Antibody substitutions against carbon storage regulator

A tyrosine near the start of the target chain offers a binder both an aromatic ring to lean on and a stretch of strand backbone to pair with. It belongs to carbon storage regulator, an RNA-binding protein from Pseudomonadaceae.

The target: MGYLTLSRRPGEKLRLTVAPGANLDDLVRHLTTDGVTIMCGEVSGGRVRLAIHAPAELKVLRAELMEDTSTEV

The starting antibody Fv: VH: EVKLVESGGDLVKPGGSLKLSCAASGFTFSNYWMSWVRQTPDKRLEWVATIEEGSRLKYYPDSVKGRFTISRDNAKNTLYLQIDSLKSEDTAIYFCARDEFVTIFAYWGQGTSVTVSS VL: DIVMTQSPATLSVTPGDRVSLSCRASQTIDDNLHWYQQKSHESPRLLIKFADQLVSGIPSRFSGSGSGSDFTLSINSVEPEDVGVYYCQNTLIQPTTFGGGTKLEIK

Predicted complex (target, then binder):
Amino acid sequence: MGYLTLSRRPGEKLRLTVAPGANLDDLVRHLTTDGVTIMCGEVSGGRVRLAIHAPAELKVLRAELMEDTSTEV
Amino acid sequence: EVKLVESGGDLVKPGGSLKLSCAASGFTFSNYWMSWVRQTPDKRLEWVATIEEGSRLKYYPDSVKGRFTISRDNAKNTLYLQIDSLKSEDTAIYFCARDEFVTIFAYWGQGTSVTVSS
Amino acid sequence: DIVMTQSPATLSVTPGDRVSLSCRASQTIDDNLHWYQQKSHESPRLLIKFADQLVSGIPSRFSGSGSGSDFTLSINSVEPEDVGVYYCQNTLIQPTTFGGGTKLEIK
Repeated sequence: MGYLTLSRRPGEKLRLTVAPGANLDDLVRHLTTDGVTIMCGEVSGGRVRLAIHAPAELKVLRAELMEDTSTEV
Repeated sequence: EVKLVESGGDLVKPGGSLKLSCAASGFTFSNYWMSWVRQTPDKRLEWVATIEEGSRLKYYPDSVKGRFTISRDNAKNTLYLQIDSLKSEDTAIYFCARDEFVTIFAYWGQGTSVTVSS
Repeated sequence: DIVMTQSPATLSVTPGDRVSLSCRASQTIDDNLHWYQQKSHESPRLLIKFADQLVSGIPSRFSGSGSGSDFTLSINSVEPEDVGVYYCQNTLIQPTTFGGGTKLEIK
């Protein structure tokens, strides 16, 4: 359990998803006890800095970095 | 003026325990995350603990997890570090630092010295 | 953990020299890199945050550059008071980690 730092412009997204092979009971337990915390930092140049503390069972990515995932229905 | 003053460092034997304190003034203590950073005799810097303003979140590196406990008393403007099961590798100067954002440290105390020796 | 590697270990210079101190991260950390100065018998002092943002009150002879995994701290004209150890720090991912330091000396 730790945090990741990134920045976002208006309209940019973050994606939270279950890490491959994650133990779902541990995920629920960690969400119940610690949760996910998103901290806002400095705002400059049209960007906000964010720090995200999430359980290891969650994968936190910039949504634009998920291009190799196909969800066609 | 932001001021941080550490105390409680001492000479201790391996396996012993120690509680460090950091008295804070010149800012609203309860609005800030606080951290401890140590400097070992070889001059390396190592982060060892962080605590959220309401004590709901506490973070430690694996090297001290289970042995170190960070705490705070917002009514007394005081940060604490309980150090248990002391090892020779815990010998260091321990600094209190105000966490500006995600372990960026603009304000440090002068440090308190911990020596673990038989 | 992200390993921060600084070089050189020691740098001996003459006042007025332009110097560059190197910091390399073991993986990309974008701009989550900060520089500290520690003079003898003092606590560390934040010089630069986010790779290139000079902290208020720090002399303008200090500057930072780099992004990703390779970073540089520059002093464009070293003064005798700049003697000390310089550390870089990663804050992208917990645990935050520091480089081993570069000692700056005056000949």

Every structure and binding outcome here comes from computation, and none from measurement. H: and L: mark the binder's heavy and light chains, target residues carry no prefix, and numbering runs sequentially along each chain. The reference is the best design so far, initially the starting Fv.

1. Does H:Tyr59Trp + H:Phe101Tyr + H:Thr103Pro show enhanced affinity over the reference? No, predicted affinity is diminished. In the reference, H:Phe101 of CDR-H3 lies across Met39, Gly41, Arg49, Leu50 and Ala51, H:Tyr59 of CDR-H2 hydrogen-bonds to His53, and H:Thr103 grazes Tyr3. The mutant cannot be placed reliably, so which contacts suffer is unknown.

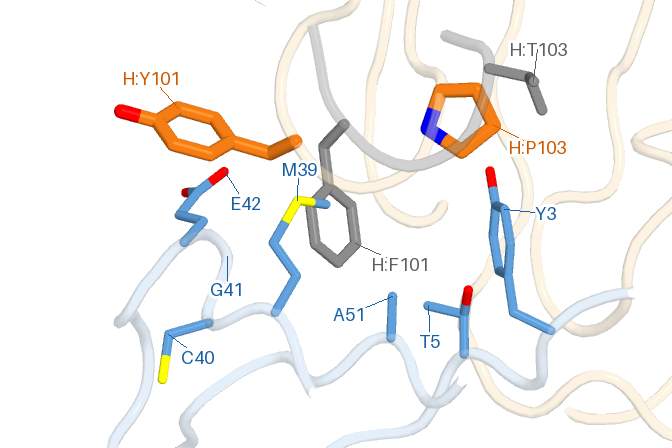
H:Phe101Tyr + H:Thr103Pro near Tyr3, Met39 and Ala51, with old side chains gray, new ones orange and target residues blue. Only one of the repeated predictions is pictured each time, with dashes for its possible hydrogen bonds; the text follows the consensus of the predictions, so the two can differ.

2. In which direction does H:Trp33Ile + L:Ile93Gly + L:Gln94Leu push binding? Nowhere much; the prediction stays put, as does the reference. CDR-H1 lets go of Met39, while CDR-L3 gives up packing against Gly2 and Leu4 and a backbone hydrogen bond with Tyr3. A new bond from H:Arg56 to the Thr33 backbone may compensate.

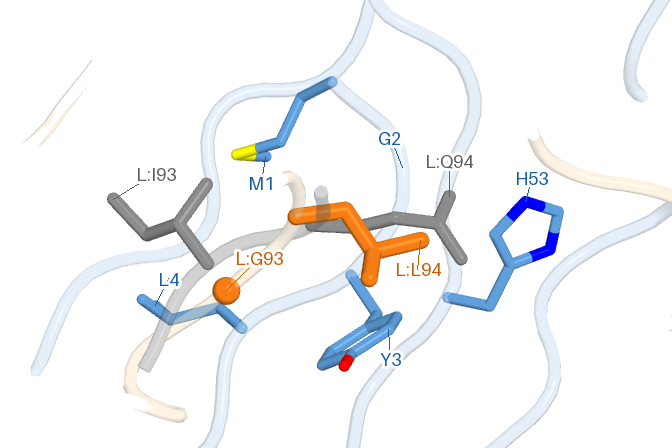
L:Gln94Leu + L:Ile93Gly beside Gly2, Tyr3 and Leu4.

3. How does H:Phe101Asp + L:Asn32Ser + L:Thr91Leu compare with the reference? Its predicted affinity falls far short. Both original light-chain residues meet Thr5. No dependable structure emerges, but aspartate would plausibly be costly to bury where the phenyl ring covers Met39 and Ala51.

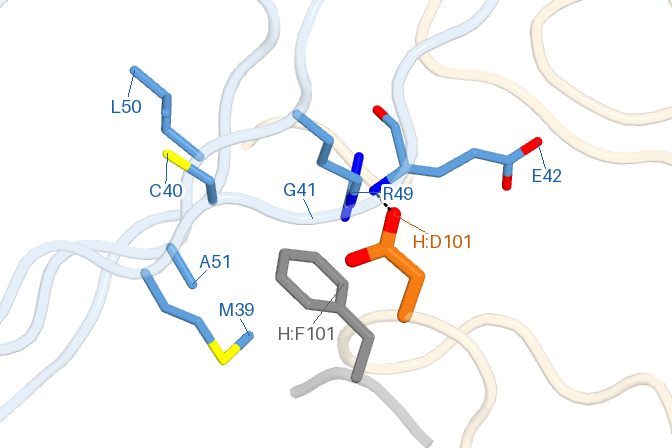
H:Phe101Asp with Met39, Gly41, Arg49 and Ala51.

4. Is H:Phe101Asn + L:Asp31Glu + L:Ile93Trp likely to strengthen binding? No, it is predicted to weaken it greatly. The reference has L:Asp31 of CDR-L1 salt-bridged to Arg49 and L:Ile93 against Leu4; the mutant's contacts are uncertain. Glutamate preserves the charge, so exchanging the ring for a small polar amide seems the likelier culprit.

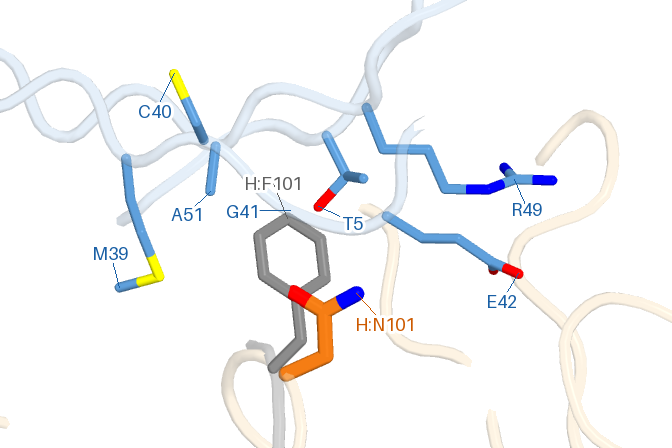
H:Phe101Asn laid onto the reference's pose, near Met39, Arg49 and Ala51.

5. Does H:Tyr59Glu + H:Val102Phe + L:Asp31Tyr enhance affinity? No, computed affinity is sharply diminished, and the binder's placement is unclear. The substitutions remove the ring facing His53 and the charge facing Arg49. Phenylalanine may also crowd the spot where H:Val102 of CDR-H3 rests against Tyr3 and Ala51.

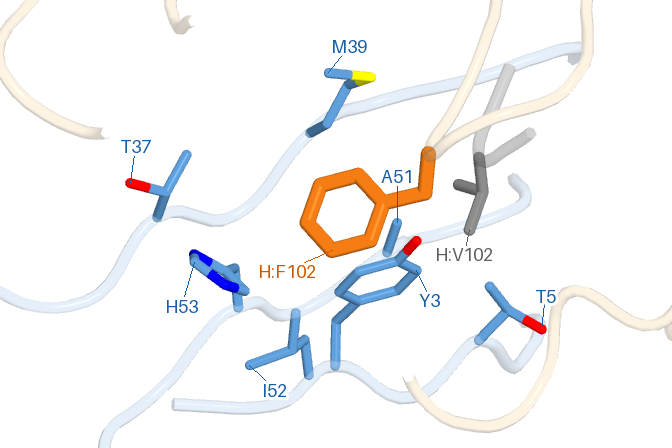
H:Val102Phe among Tyr3, Thr5, Ala51 and His53.

6. Which way does H:Thr103Gly + L:Asn32His + L:Phe50Lys move binding? Steeply downward, in the prediction. H:Thr103 and L:Asn32 only brush the target, whereas L:Phe50 of CDR-L2 lies against Arg49. Aromatic rings suit arginine and lysine could repel it, though there is no trustworthy model to confirm this.

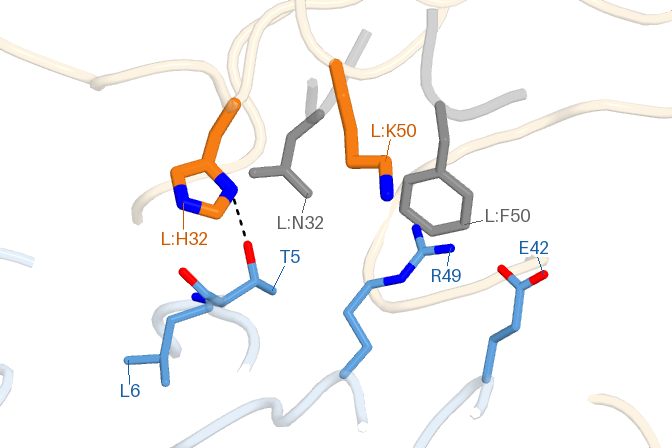
L:Asn32His + L:Phe50Lys with Thr5, Glu42 and Arg49.

7. How does H:Tyr59Arg + H:Phe101Leu + L:Ile93Val measure up? It falls far below the reference in predicted affinity. The original residues meet His53, the Met39 patch and Leu4, respectively, and the new arrangement is unresolved. Leucine is hydrophobic too, so perhaps that patch also needs a flat ring, although the other substitutions could be responsible.

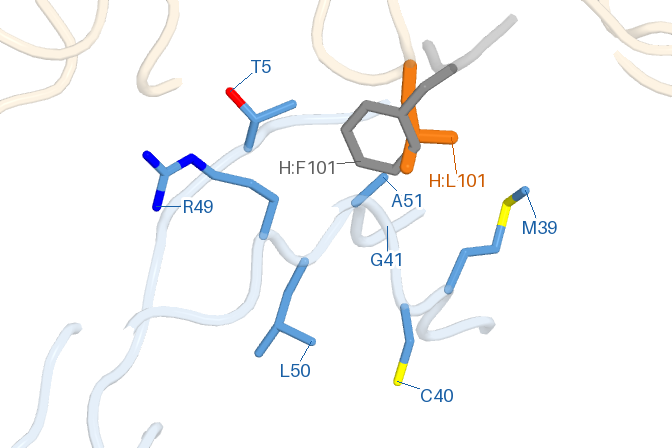
H:Phe101Leu beside Met39, Gly41 and Ala51.

8. Is H:Phe101Trp + L:Phe50Gln + L:Gln94Leu likely to tighten binding? No, weaker binding is predicted. Tryptophan may be too large for the Met39 patch, and glutamine removes the light chain's ring from Arg49, but the geometry is too uncertain to tell. Notice that mutants with an aromatic replacement for H:Phe101 lose less than those with aspartate, asparagine or leucine.

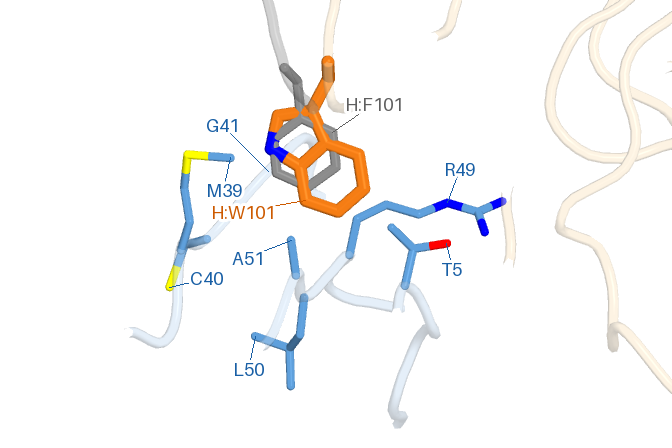
H:Phe101Trp with Met39, Arg49, Leu50 and Ala51.

9. Does H:Asn31Ser + L:Ile93Arg + L:Gln94Thr show enhanced affinity? Yes, predicted affinity is enhanced, and this mutant becomes the reference. L:Arg93 keeps the packing against Leu4, presumably through its aliphatic stem, and L:Thr94 keeps the backbone bond with Tyr3. Neither H:Asn31 nor its replacement holds the target steadily. The gain may lie elsewhere: H:Trp33 now reaches His53, and H:Leu57 and H:Tyr59 reach Met1.

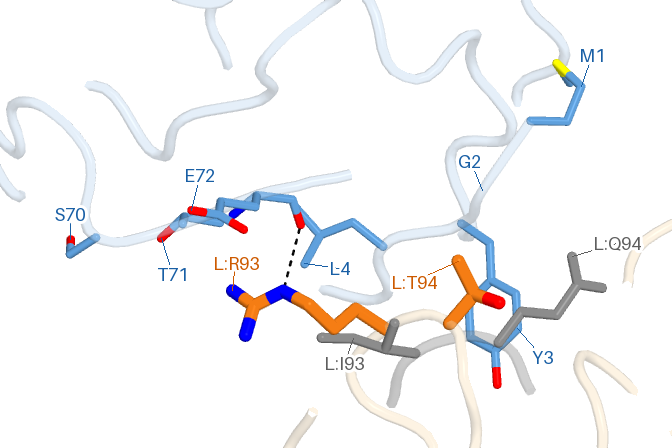
L:Gln94Thr + L:Ile93Arg along Gly2, Tyr3 and Leu4.

10. In which direction does H:Tyr59Val + L:Arg93Thr + L:Thr94Lys + L:Thr96Gln push binding? Downward, as computed. H:Val59 still touches His53 but has no hydroxyl to bond with it. L:Thr93 leaves Leu4, L:Lys94 trades the Tyr3 backbone bond for one to the Met1 backbone, and L:Gln96 merely skims Tyr3, as its predecessor does. Gains such as a salt bridge from L:Lys49 to Glu42 apparently cannot cover the losses.

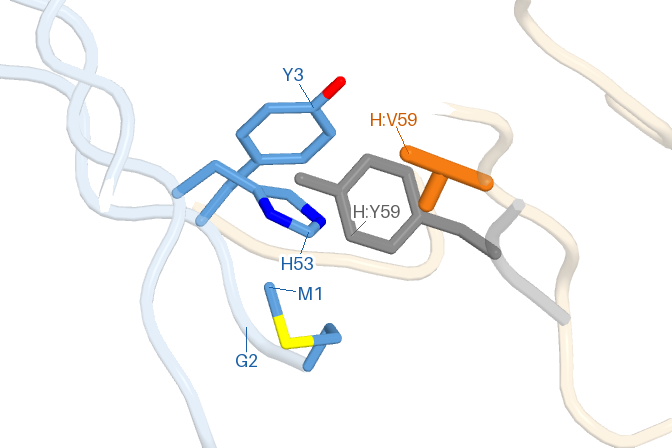
H:Tyr59Val near Met1, Gly2, Tyr3 and His53.

11. How does L:Gln27Leu + L:Asn32Thr + L:Arg93Trp compare with the reference? It falls short in modelled affinity. L:Trp93 holds Leu4 and adds Thr71, while L:Leu27, like the glutamine, makes no lasting contact. However, L:Thr32 loses the asparagine's hydrogen bond to Thr5, and the salt bridge from L:Asp30 to Arg62 disappears. These polar losses may outweigh the added packing.

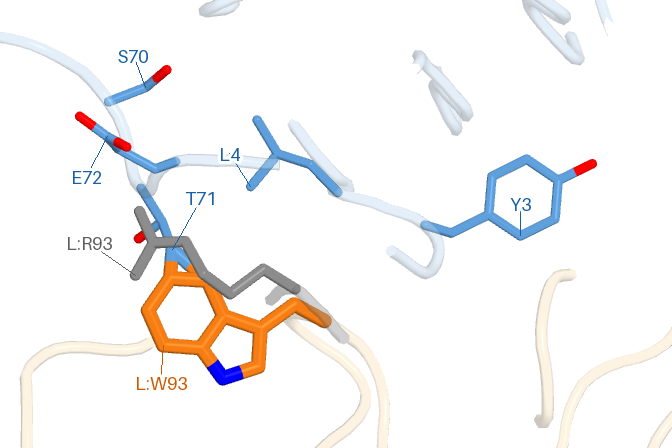
L:Arg93Trp with Tyr3, Leu4 and Thr71.

12. Is H:Val102Ser + L:Asp31Tyr + L:Arg93Gly likely to strengthen binding? No, much weaker binding is expected. H:Ser102 hydrogen-bonds to Thr5 but surrenders valine's packing against Tyr3, Thr5, Ala51 and His53. L:Tyr31 forfeits the Arg49 salt bridge, and L:Gly93 scarcely reaches Leu4. That glycine is tolerated in mutant 2, so suspicion falls mainly on its companions.

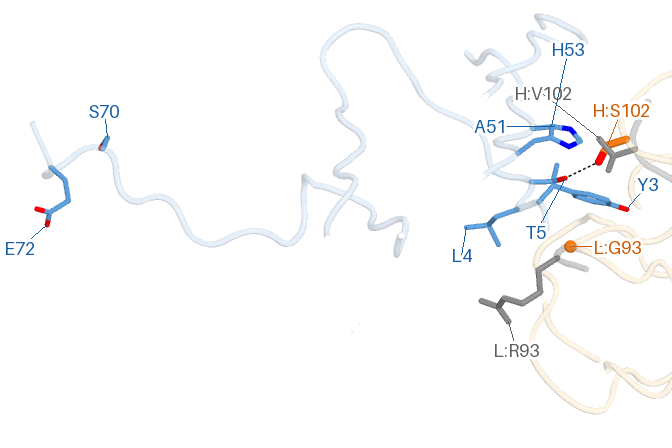
H:Val102Ser + L:Arg93Gly around Tyr3, Leu4, Thr5 and Ala51.

13. Does H:Asp99Asn + H:Thr103Ala + H:Ala106Asp + L:Leu92His enhance affinity? Yes, by prediction, and all four substitutions enter the reference. In CDR-L3, L:His92 retains leucine's Leu4 packing and backbone bonds to Thr5, and its polar ring adds a hydrogen bond to the Thr5 backbone. In CDR-H3, H:Ala103 loses threonine's bond to Tyr3, and the other two positions stay out of steady contact. The histidine is an appealing explanation, but it is not tested alone.

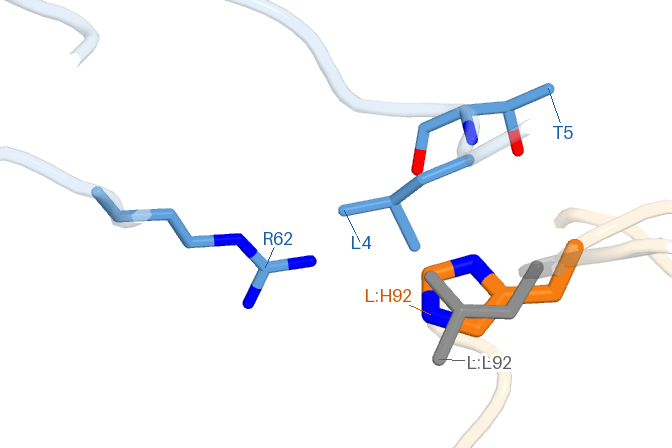
L:Leu92His beside Leu4, Thr5 and Arg62.

14. Which way does H:Trp33Gly + H:Glu52Asp + H:Lys58Ile push binding? Upward, in the prediction, making this the reference. H:Gly33 abandons tryptophan's contacts with Met39 and His53, and neither substituted CDR-H2 position engages the target before or after. Meanwhile H:Leu57 gains His53 and H:Tyr59 gains Tyr3. Removing bulk may let CDR-H2 settle, though the substituted residues' own contacts do not explain the gain.

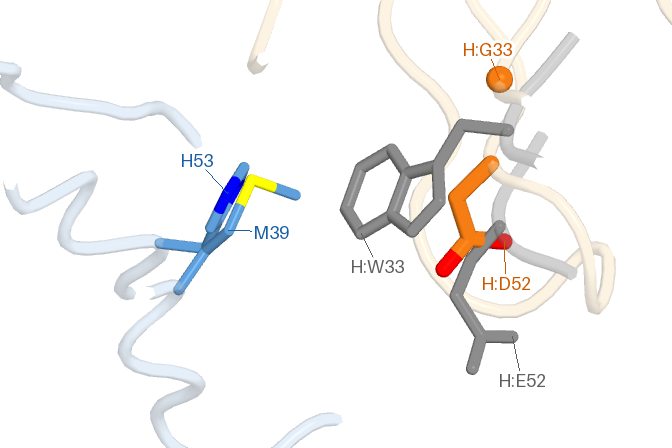
H:Trp33Gly + H:Glu52Asp with Met39 and His53.

15. How does H:Gly33Trp + H:Leu57Val + L:Arg93Ile + L:Thr94Val compare with the reference? Its predicted affinity falls far short. The restored tryptophan regains Met39 and His53, but the shorter H:Val57 only grazes Thr37 and His53. L:Ile93 keeps Leu4, while L:Val94 loses the backbone bond with Tyr3. Mutant 2 tolerates losing that bond, so looser CDR-H2 packing or the combination may matter more.

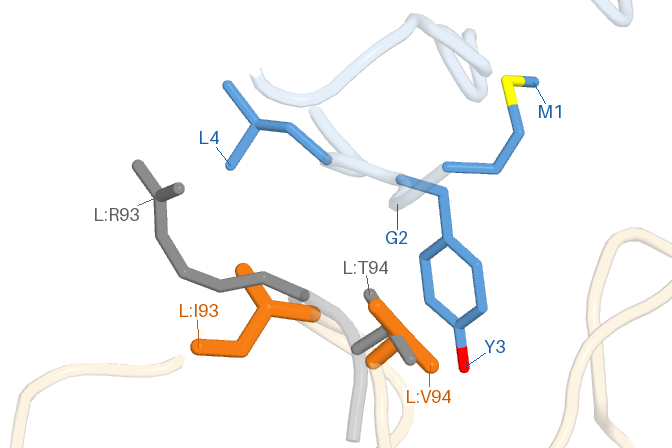
L:Thr94Val + L:Arg93Ile near Gly2, Tyr3 and Leu4.

The best design overall is mutant 14, which also carries the substitutions of mutants 9 and 13. It is predicted to bind far better than the start, with moderate confidence in its modelled interface.

Its sequence: VH: EVKLVESGGDLVKPGGSLKLSCAASGFTFSSYGMSWVRQTPDKRLEWVATIDEGSRLIYYPDSVKGRFTISRDNAKNTLYLQIDSLKSEDTAIYFCARNEFVAIFDYWGQGTSVTVSS VL: DIVMTQSPATLSVTPGDRVSLSCRASQTIDDNLHWYQQKSHESPRLLIKFADQLVSGIPSRFSGSGSGSDFTLSINSVEPEDVGVYYCQNTHRTPTTFGGGTKLEIK

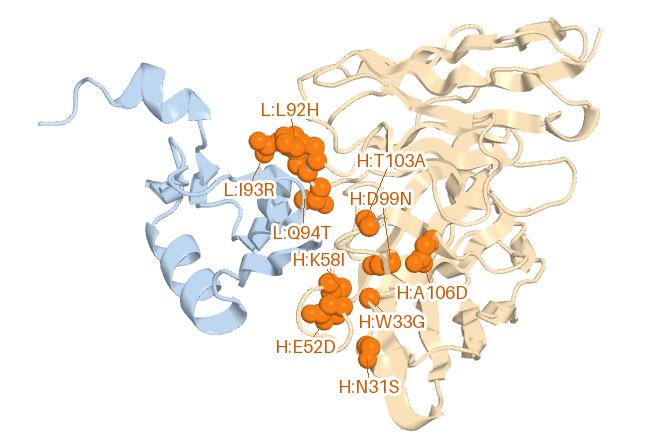
The whole final complex, with the target pale blue, the binder pale orange and side chains that differ from the start as orange spheres.

What, then, does this target want? Substitutions always come in groups here, so each preference is an inference. In the heavy chain, the predictions favor a flat, nonpolar ring, H:Phe101, over Met39, Gly41 and Ala51, with compact, hydrophobic H:Val102 against Tyr3 and Thr5. Around His53 they favor H:Leu57 for packing and H:Tyr59 for both packing and hydrogen bonding, while bulky H:Trp33 appears dispensable.

In the light chain, they favor CDR-L3 pairing its backbone with Tyr3 and Thr5 through L:Thr94 and L:His92, with L:Arg93 long enough to cover Leu4 and the amide of L:Asn32 bonding to Thr5. Acidic L:Asp30 and L:Asp31 complement Arg62 and Arg49, and aromatic L:Phe50 also flanks Arg49. The predictions discourage replacing H:Phe101 or H:Tyr59, making H:Val102 bulky or polar, and stripping Arg49 of its acidic and aromatic partners.